Biochemist: The target is late endosomal/lysosomal adaptor and MAPK and MTOR activator 5, from Obtectomera.

Its sequence is: MEKELDKVVEEIMSTPNVSGCLVADHQGLCLAAKGTAHVDSAGIVVAISEQACKIQPNLKPPTVCLETDKKQCLIQRHGTITGAIIKQKS

The starting minibinder is: NNEKNILFEKTVRVRDPDDPGKWIPVKIRVYREPPTEQDKRMYLSLGDIILRLEKTGSLDDLKKKKQQ

Modelled complex:
Amino acid sequence: MEKELDKVVEEIMSTPNVSGCLVADHQGLCLAAKGTAHVDSAGIVVAISEQACKIQPNLKPPTVCLETDKKQCLIQRHGTITGAIIKQKS
Amino acid sequence: NNEKNILFEKTVRVRDPDDPGKWIPVKIRVYREPPTEQDKRMYLSLGDIILRLEKTGSLDDLKKKKQQ
């Protein structure tokens, strides 16, 4: 089962312009981290997803995008687990 | 369209981690759904494996291994 999460993460990492992927539980425990995604970011990523869910709490969890001129970080919650995907621009 | 998909948008300035004397803009957008079809597919794949791990009880086992 751990291999199956890693396999999905590796498939995501194979997507064009994806440079990092992180998966964490609601307490900030990192379950997977690849590429430019650092384990130390798990807590902050989870906290961001929690704040975003408060915007419309009766709807499904939204997607947060943090964007600079060089990269995007896309964060979304799935139940008690949060995923972050880092994409390089150009 | 993406304008109706945006729930929140703000730009903040932060220090550039690669050049600490410099400030760069970071755009924060909150979307109702992932903004591109590629993003949707990636998050659907991740959601599917998370649900499967929850249903089989394997998620708790994984958490225990990561906590050590």

Structural biologist: Every structure and binding outcome here comes from computation rather than experiment.

Biochemist: Consider a binder mutant with glutamate in place of Gln38 and tryptophan in place of Leu46. Does it raise, lower or preserve binding?

Structural biologist: It lowers predicted binding sharply. In the binder's first helix, Leu46 rests on target Val23. Tryptophan reaches further, but binder Met42 loses target Ile12 and Val18, suggesting crowding. Glu38 also loses glutamine's hydrogen bond to target Lys87. Neither edit is kept.

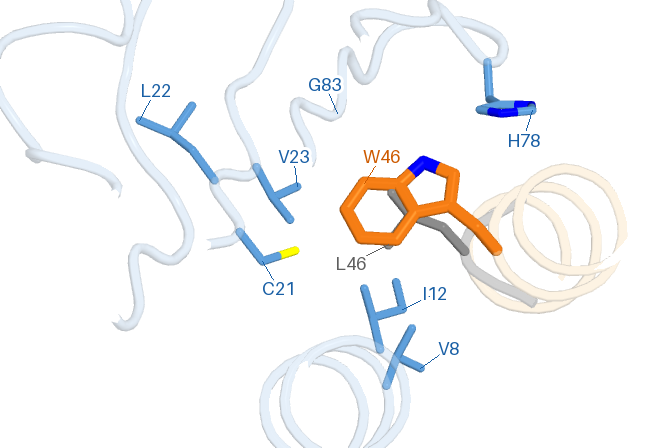
Tryptophan (orange) in place of Leu46 (gray), with target residues including Ile12, Val23 and His78 in blue. Dashes in these pictures mark polar contacts in a single prediction; only those that persist from model to model count as bonds in the text.

Biochemist: How would you classify serine in place of Val30 with histidine in place of Tyr31?

Structural biologist: As strongly affinity-reducing in the model, so both are dropped. The binder's second strand keeps its backbone hydrogen bond to target Thr63, but Val30's packing against target Ile55 and Pro62 fades, as does Tyr31's against Cys65. Strand pairing apparently needs nonpolar support.

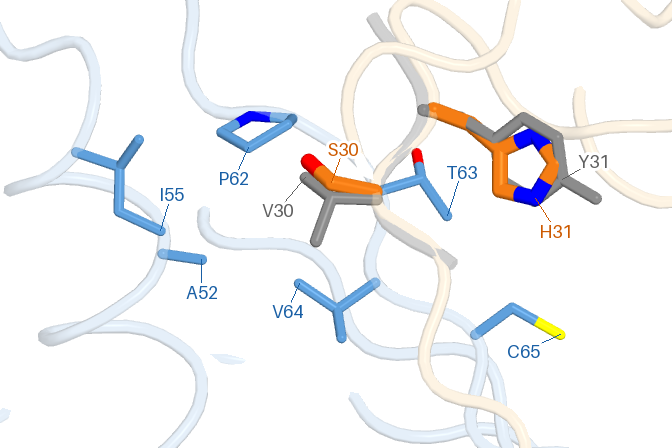
Serine in place of Val30 and histidine in place of Tyr31, near target Ile55, Pro62, Thr63 and Cys65.

Biochemist: Which way does affinity shift with aspartate in place of Pro25 and threonine in place of Arg52?

Structural biologist: Neither way appreciably, by prediction, and the starting design stays. Either residue at binder position 25 only grazes the target. Threonine loses Arg52's salt bridge to target Glu4, which seems dispensable.

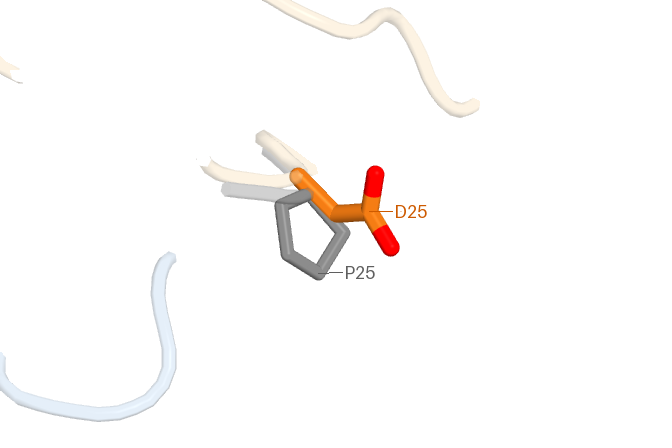
Aspartate in place of Pro25, with no target residue near enough to show.

Biochemist: True or false: alanine in place of Ile24 with serine in place of Met42 favors binding.

Structural biologist: False; predicted binding is about the same, and neither is kept. Binder Ile24 is peripheral, but Met42 lies against target Ile12, Thr15, Val18 and Ile85, while serine retains only Ile12. The contacts don't explain this tolerance.

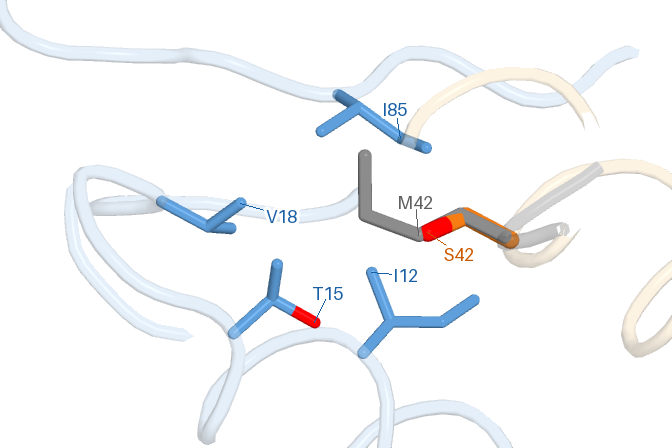
Serine in place of Met42, beside target Ile12, Thr15, Val18 and Ile85.

Biochemist: What is the impact of lysine in place of Gln38 and glutamate in place of Lys66?

Structural biologist: Strongly negative, as modelled, so both are discarded. In the binder's second helix, Glu66 loses lysine's salt bridge to target Glu2 and its contact with Leu29. Binder Lys38 loses the hydrogen bond to target Lys87. Each edit may bring like charges together.

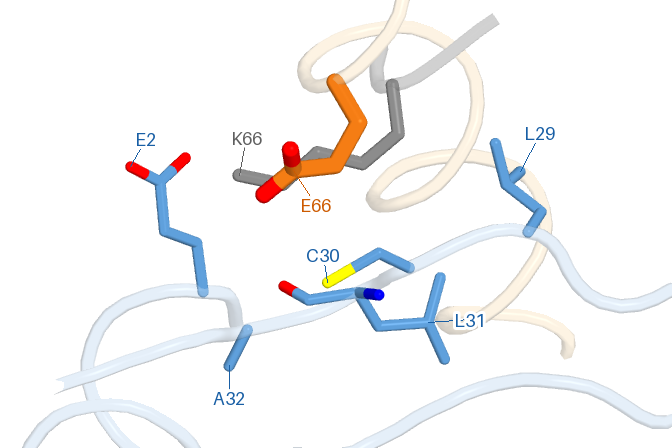
Glutamate in place of Lys66, near target Glu2, Leu29 and Leu31.

Biochemist: Consider glutamine in place of Arg52 and histidine in place of Leu62. Does binding rise, fall or hold?

Structural biologist: It is predicted to fall, so neither stays. His62 gains a hydrogen bond to the backbone of target Leu31, but the binder's salt bridges to target Glu4 and Glu2 disappear. Since losing Arg52 is tolerated in another mutant, I suspect polar histidine fits leucine's site poorly.

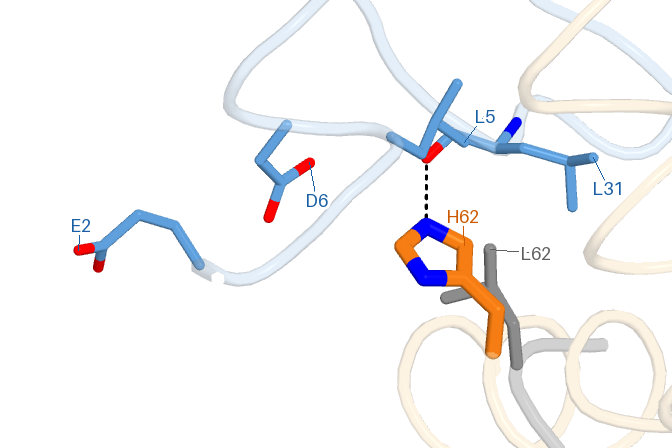
Histidine in place of Leu62, near target Glu2, Leu5 and Leu31.

Biochemist: Is arginine in place of Ser45 with methionine in place of Leu53 affinity-enhancing, affinity-reducing or neutral?

Structural biologist: Affinity-enhancing in the prediction, making this the best design so far. Binder Ser45 hardly reaches target Val8, whereas the longer arginine lies against it and forms a salt bridge with Glu11. Methionine trades leucine's contact with target Met1 for Leu5. Either could improve the fit along the target's first helix.

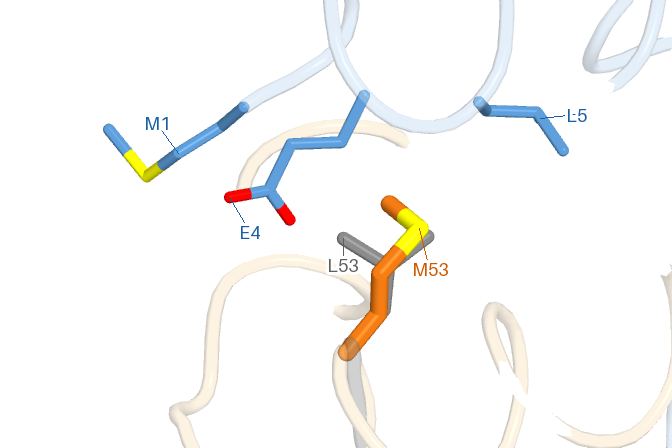
Methionine in place of Leu53, beside target Met1, Glu4 and Leu5.

Biochemist: True or false: relative to that design, arginine in place of Lys27 with leucine in place of Lys66 favors binding.

Structural biologist: False; it disfavors predicted binding, and both are dropped. Arg27 keeps the backbone hydrogen bond to target Glu67 and adds a salt bridge. Leu66 touches target Leu29 and Leu31, as lysine does. These contacts leave the decline unexplained.

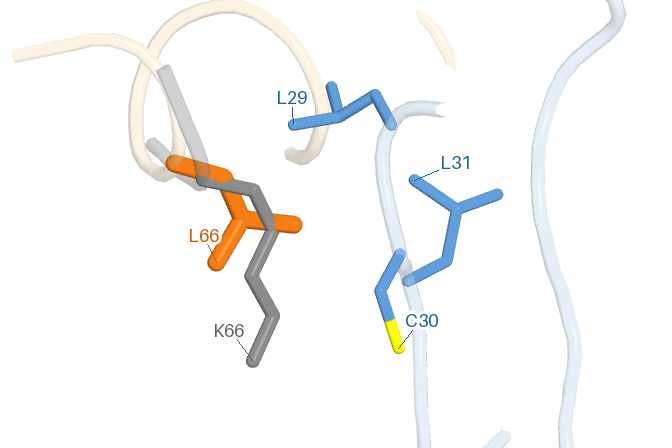
Leucine in place of Lys66, beside target Leu29, Cys30 and Leu31.

Biochemist: How would you describe the impact of leucine in place of both Tyr43 and Met53?

Structural biologist: Negligible, as computed, so neither is adopted. Binder Tyr43 hydrogen-bonds to the backbone of target Leu74 and Gly83, while leucine keeps only the packing against Ile85. Those bonds seem optional. Restoring Leu53 loosens contact with target Leu5, so the unchanged outcome hints that Arg45 matters more in the earlier gain.

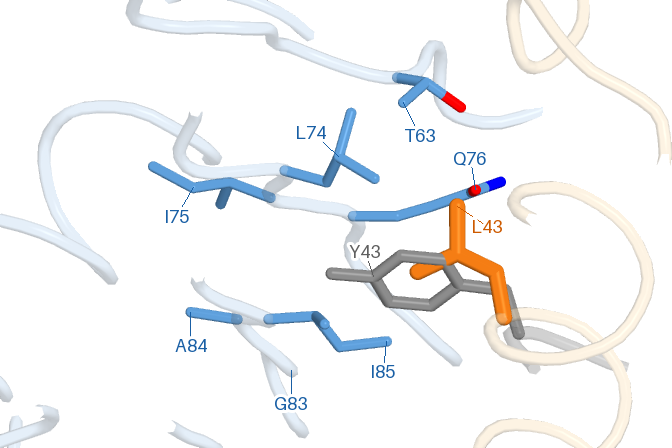
Leucine in place of Tyr43, near target Leu74, Gln76, Gly83 and Ile85.

Biochemist: Take glutamine in place of Pro34 and tyrosine in place of Leu46. What happens to binding?

Structural biologist: It drops steeply in the model, and both are discarded. Gln34, in a binder loop, gains a hydrogen bond to target Thr63. Tyr46 gives up target Ile12 for His78 and Gly83, while binder Ile50 loses target His78. As with tryptophan, an aromatic ring may be too bulky here.

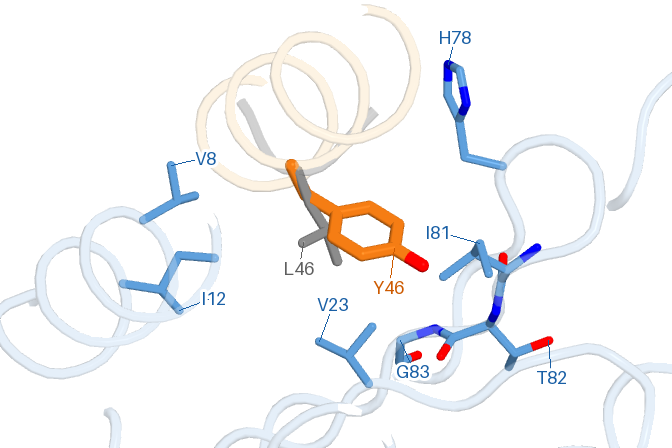
Tyrosine in place of Leu46, among target Ile12, Val23, His78 and Gly83.

Biochemist: Consider tyrosine in place of Lys27 and histidine in place of Lys65. Do they raise, lower or preserve binding?

Structural biologist: They roughly preserve predicted binding and are not carried forward. Tyr27 retains the backbone bond to target Glu67, which needs no particular side chain. His65 exchanges a salt bridge with target Glu2 for contact with Met1. A new salt bridge from binder Arg29 to target Glu67 may compensate.

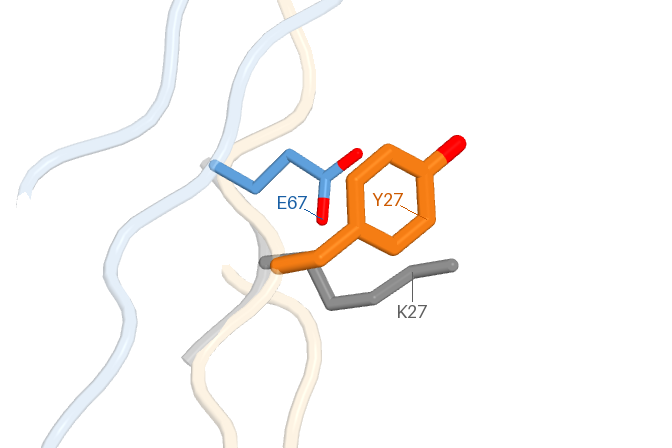
Tyrosine in place of Lys27, beside target Glu67.

Biochemist: Classify the mutant with valine in place of Asp39 and isoleucine in place of Lys63.

Structural biologist: Affinity-enhancing by prediction, and it becomes the best design so far. Val39 loses aspartate's salt bridge to target Lys87 but still meets Leu74. Ile63 touches target Leu31, where lysine lies against Asp25 and Leu29. Binder Pro35 also gains target Thr63, and binder Gln38 bonds to the backbone of target Pro16. Nonpolar side chains plausibly suit these leucines, though neither edit can be credited alone.

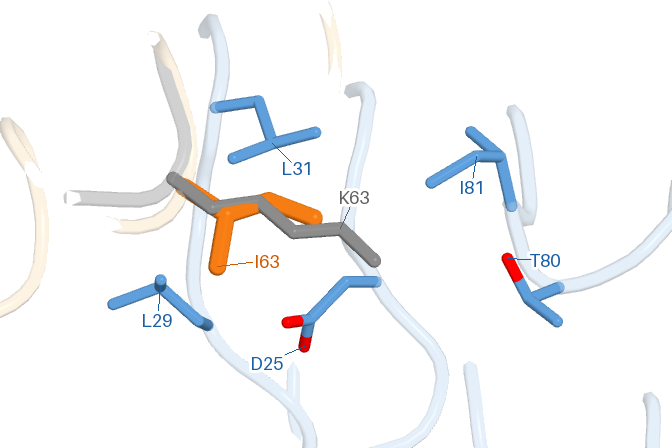
Isoleucine in place of Lys63, near target Asp25, Leu29 and Leu31.

Biochemist: Predict how affinity shifts with alanine in place of Val30 and histidine in place of Leu62.

Structural biologist: Downward, as modelled, so neither is kept. Alanine seems too short to reproduce valine's packing against target Ile55 and Pro62. His62 again bonds to the backbone of target Leu31 but loses leucine's contact with Glu2. Either edit could be responsible.

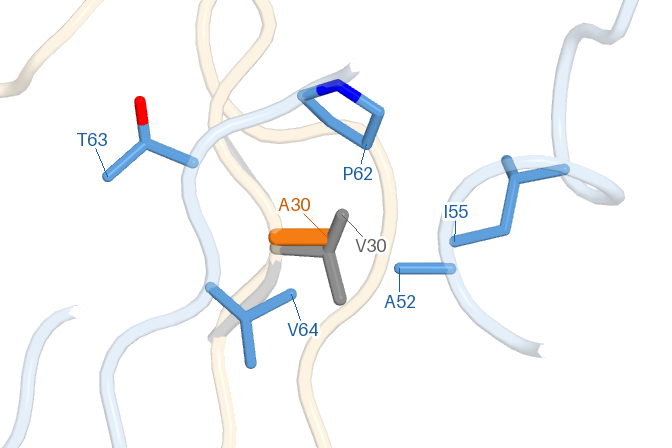
Alanine in place of Val30, near target Ile55, Pro62 and Val64.

Biochemist: True or false: phenylalanine in place of Arg45 with methionine in place of Leu62 favors binding.

Structural biologist: False; predicted binding weakens, and both are dropped. Phe45 still touches target Val8 and Glu11 but cannot form arginine's salt bridge. Met62 keeps leucine's contacts and adds target Leu5, so the lost charge pair is the more apparent explanation.

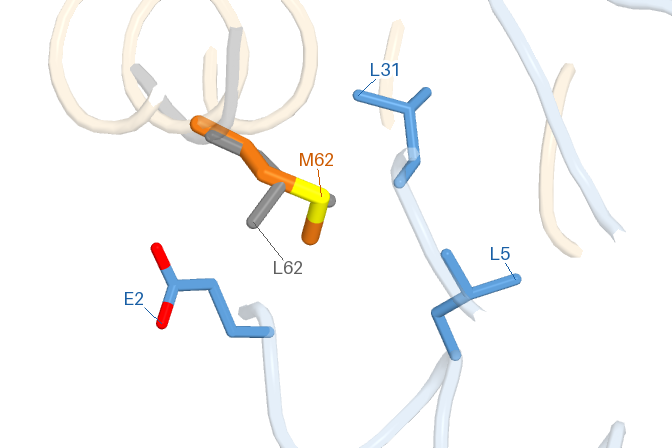
Methionine in place of Leu62, beside target Glu2, Leu5 and Leu31.

Biochemist: What impact do you expect from phenylalanine in place of both Arg29 and Asp61?

Structural biologist: The predicted impact is negligible, and neither is adopted. Phe29 maintains the backbone pairing with target Cys65. Phe61 loses aspartate's contact with target Met1, perhaps offset by a salt bridge from binder Lys66 to target Glu2.

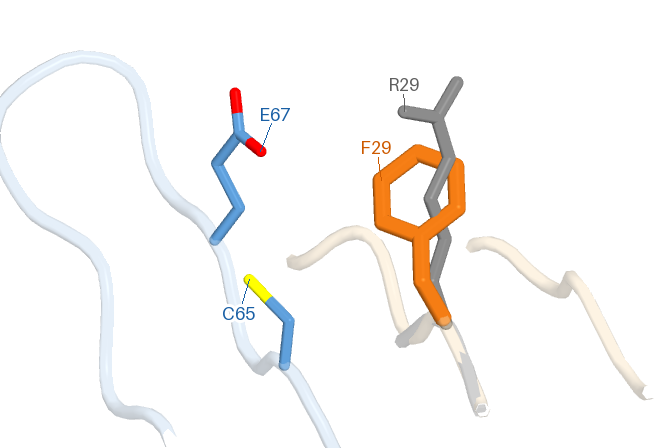
Phenylalanine in place of Arg29, near target Cys65 and Glu67.

Biochemist: Consider glutamate in place of Val39 and tyrosine in place of Lys65. Does binding rise, fall or hold?

Structural biologist: It falls a long way in the prediction, so neither stays. Glu39 restores the salt bridge to target Lys87, yet the binder's contacts from Pro35 to target Thr63 and from Gln38 to target Pro16 vanish. Both are also absent with aspartate, suggesting an acid fits poorly. Tyr65 additionally loses the salt bridge to target Glu2.

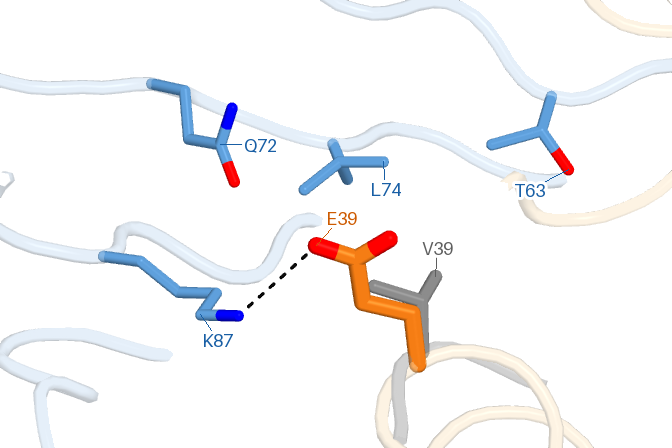
Glutamate in place of Val39, near target Thr63, Leu74 and Lys87.

Biochemist: How would you classify lysine in place of Tyr43 with asparagine in place of Lys66?

Structural biologist: As strongly affinity-reducing, by computation, and both are discarded. Lys43 loses tyrosine's hydrogen bonds and its packing against target Ile85, and sits near the like charge of target Lys60. Since leucine is tolerated, charge or lost nonpolar contact may be the trouble. Asn66 also loses target Leu31.

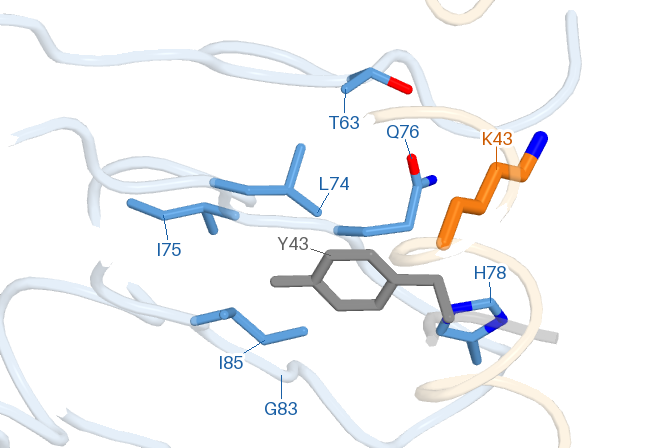
Lysine in place of Tyr43, near target Leu74, Gln76 and Ile85.

Biochemist: Which way does affinity move with alanine in place of Pro25 and valine in place of Ile49?

Structural biologist: It is expected to stay about level, and neither is kept. Binder position 25 remains peripheral. The shorter Val49 loses target Leu5 but holds Glu4 and Val8, which apparently suffices.

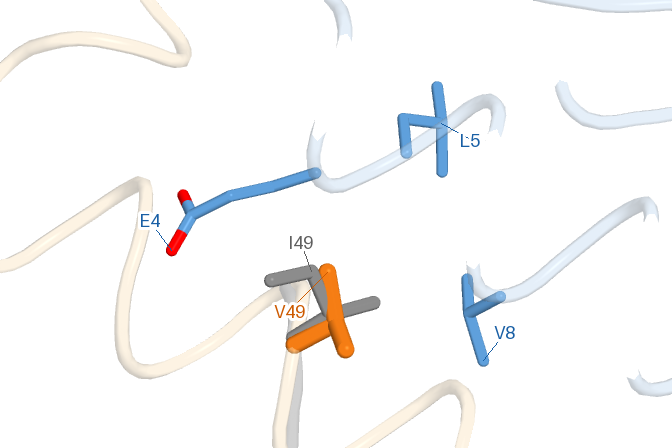
Valine in place of Ile49, beside target Glu4, Leu5 and Val8.

Biochemist: Which design is best overall?

Structural biologist: The one with valine in place of Asp39, arginine in place of Ser45, methionine in place of Leu53 and isoleucine in place of Lys63. It is predicted to bind far better than the start, with a confidently modelled interface.

Its sequence is: NNEKNILFEKTVRVRDPDDPGKWIPVKIRVYREPPTEQVKRMYLRLGDIILRMEKTGSLDDLIKKKQQ

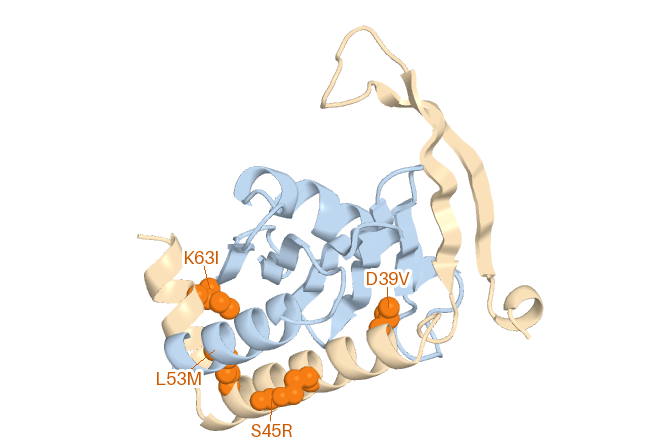
The final complex, with the target pale blue, the binder pale orange and side chains that differ from the start as orange spheres.

Biochemist: What does this target want from a binder?

Structural biologist: The predictions favor a strand whose backbone at positions 27, 29 and 31 pairs with target Glu67, Cys65 and Thr63, supported by binder Val30 against target Ile55 and Pro62. On the binder's helices, they favor aliphatic side chains: Val39 against target Leu74, Leu46 against target Val23, and Leu62 and Ile63 against target Leu31. They also favor Arg45 pairing with target Glu11, a hydrogen-bonding Gln38, tyrosine or leucine at 43 and lysine at 66.

Because the edits come in pairs, individual preferences are inferences. With that caveat, the predictions disfavor binders with aromatic bulk at 46, small residues at 30, histidine at 62, acids at 39, either charge at 38 or lysine at 43.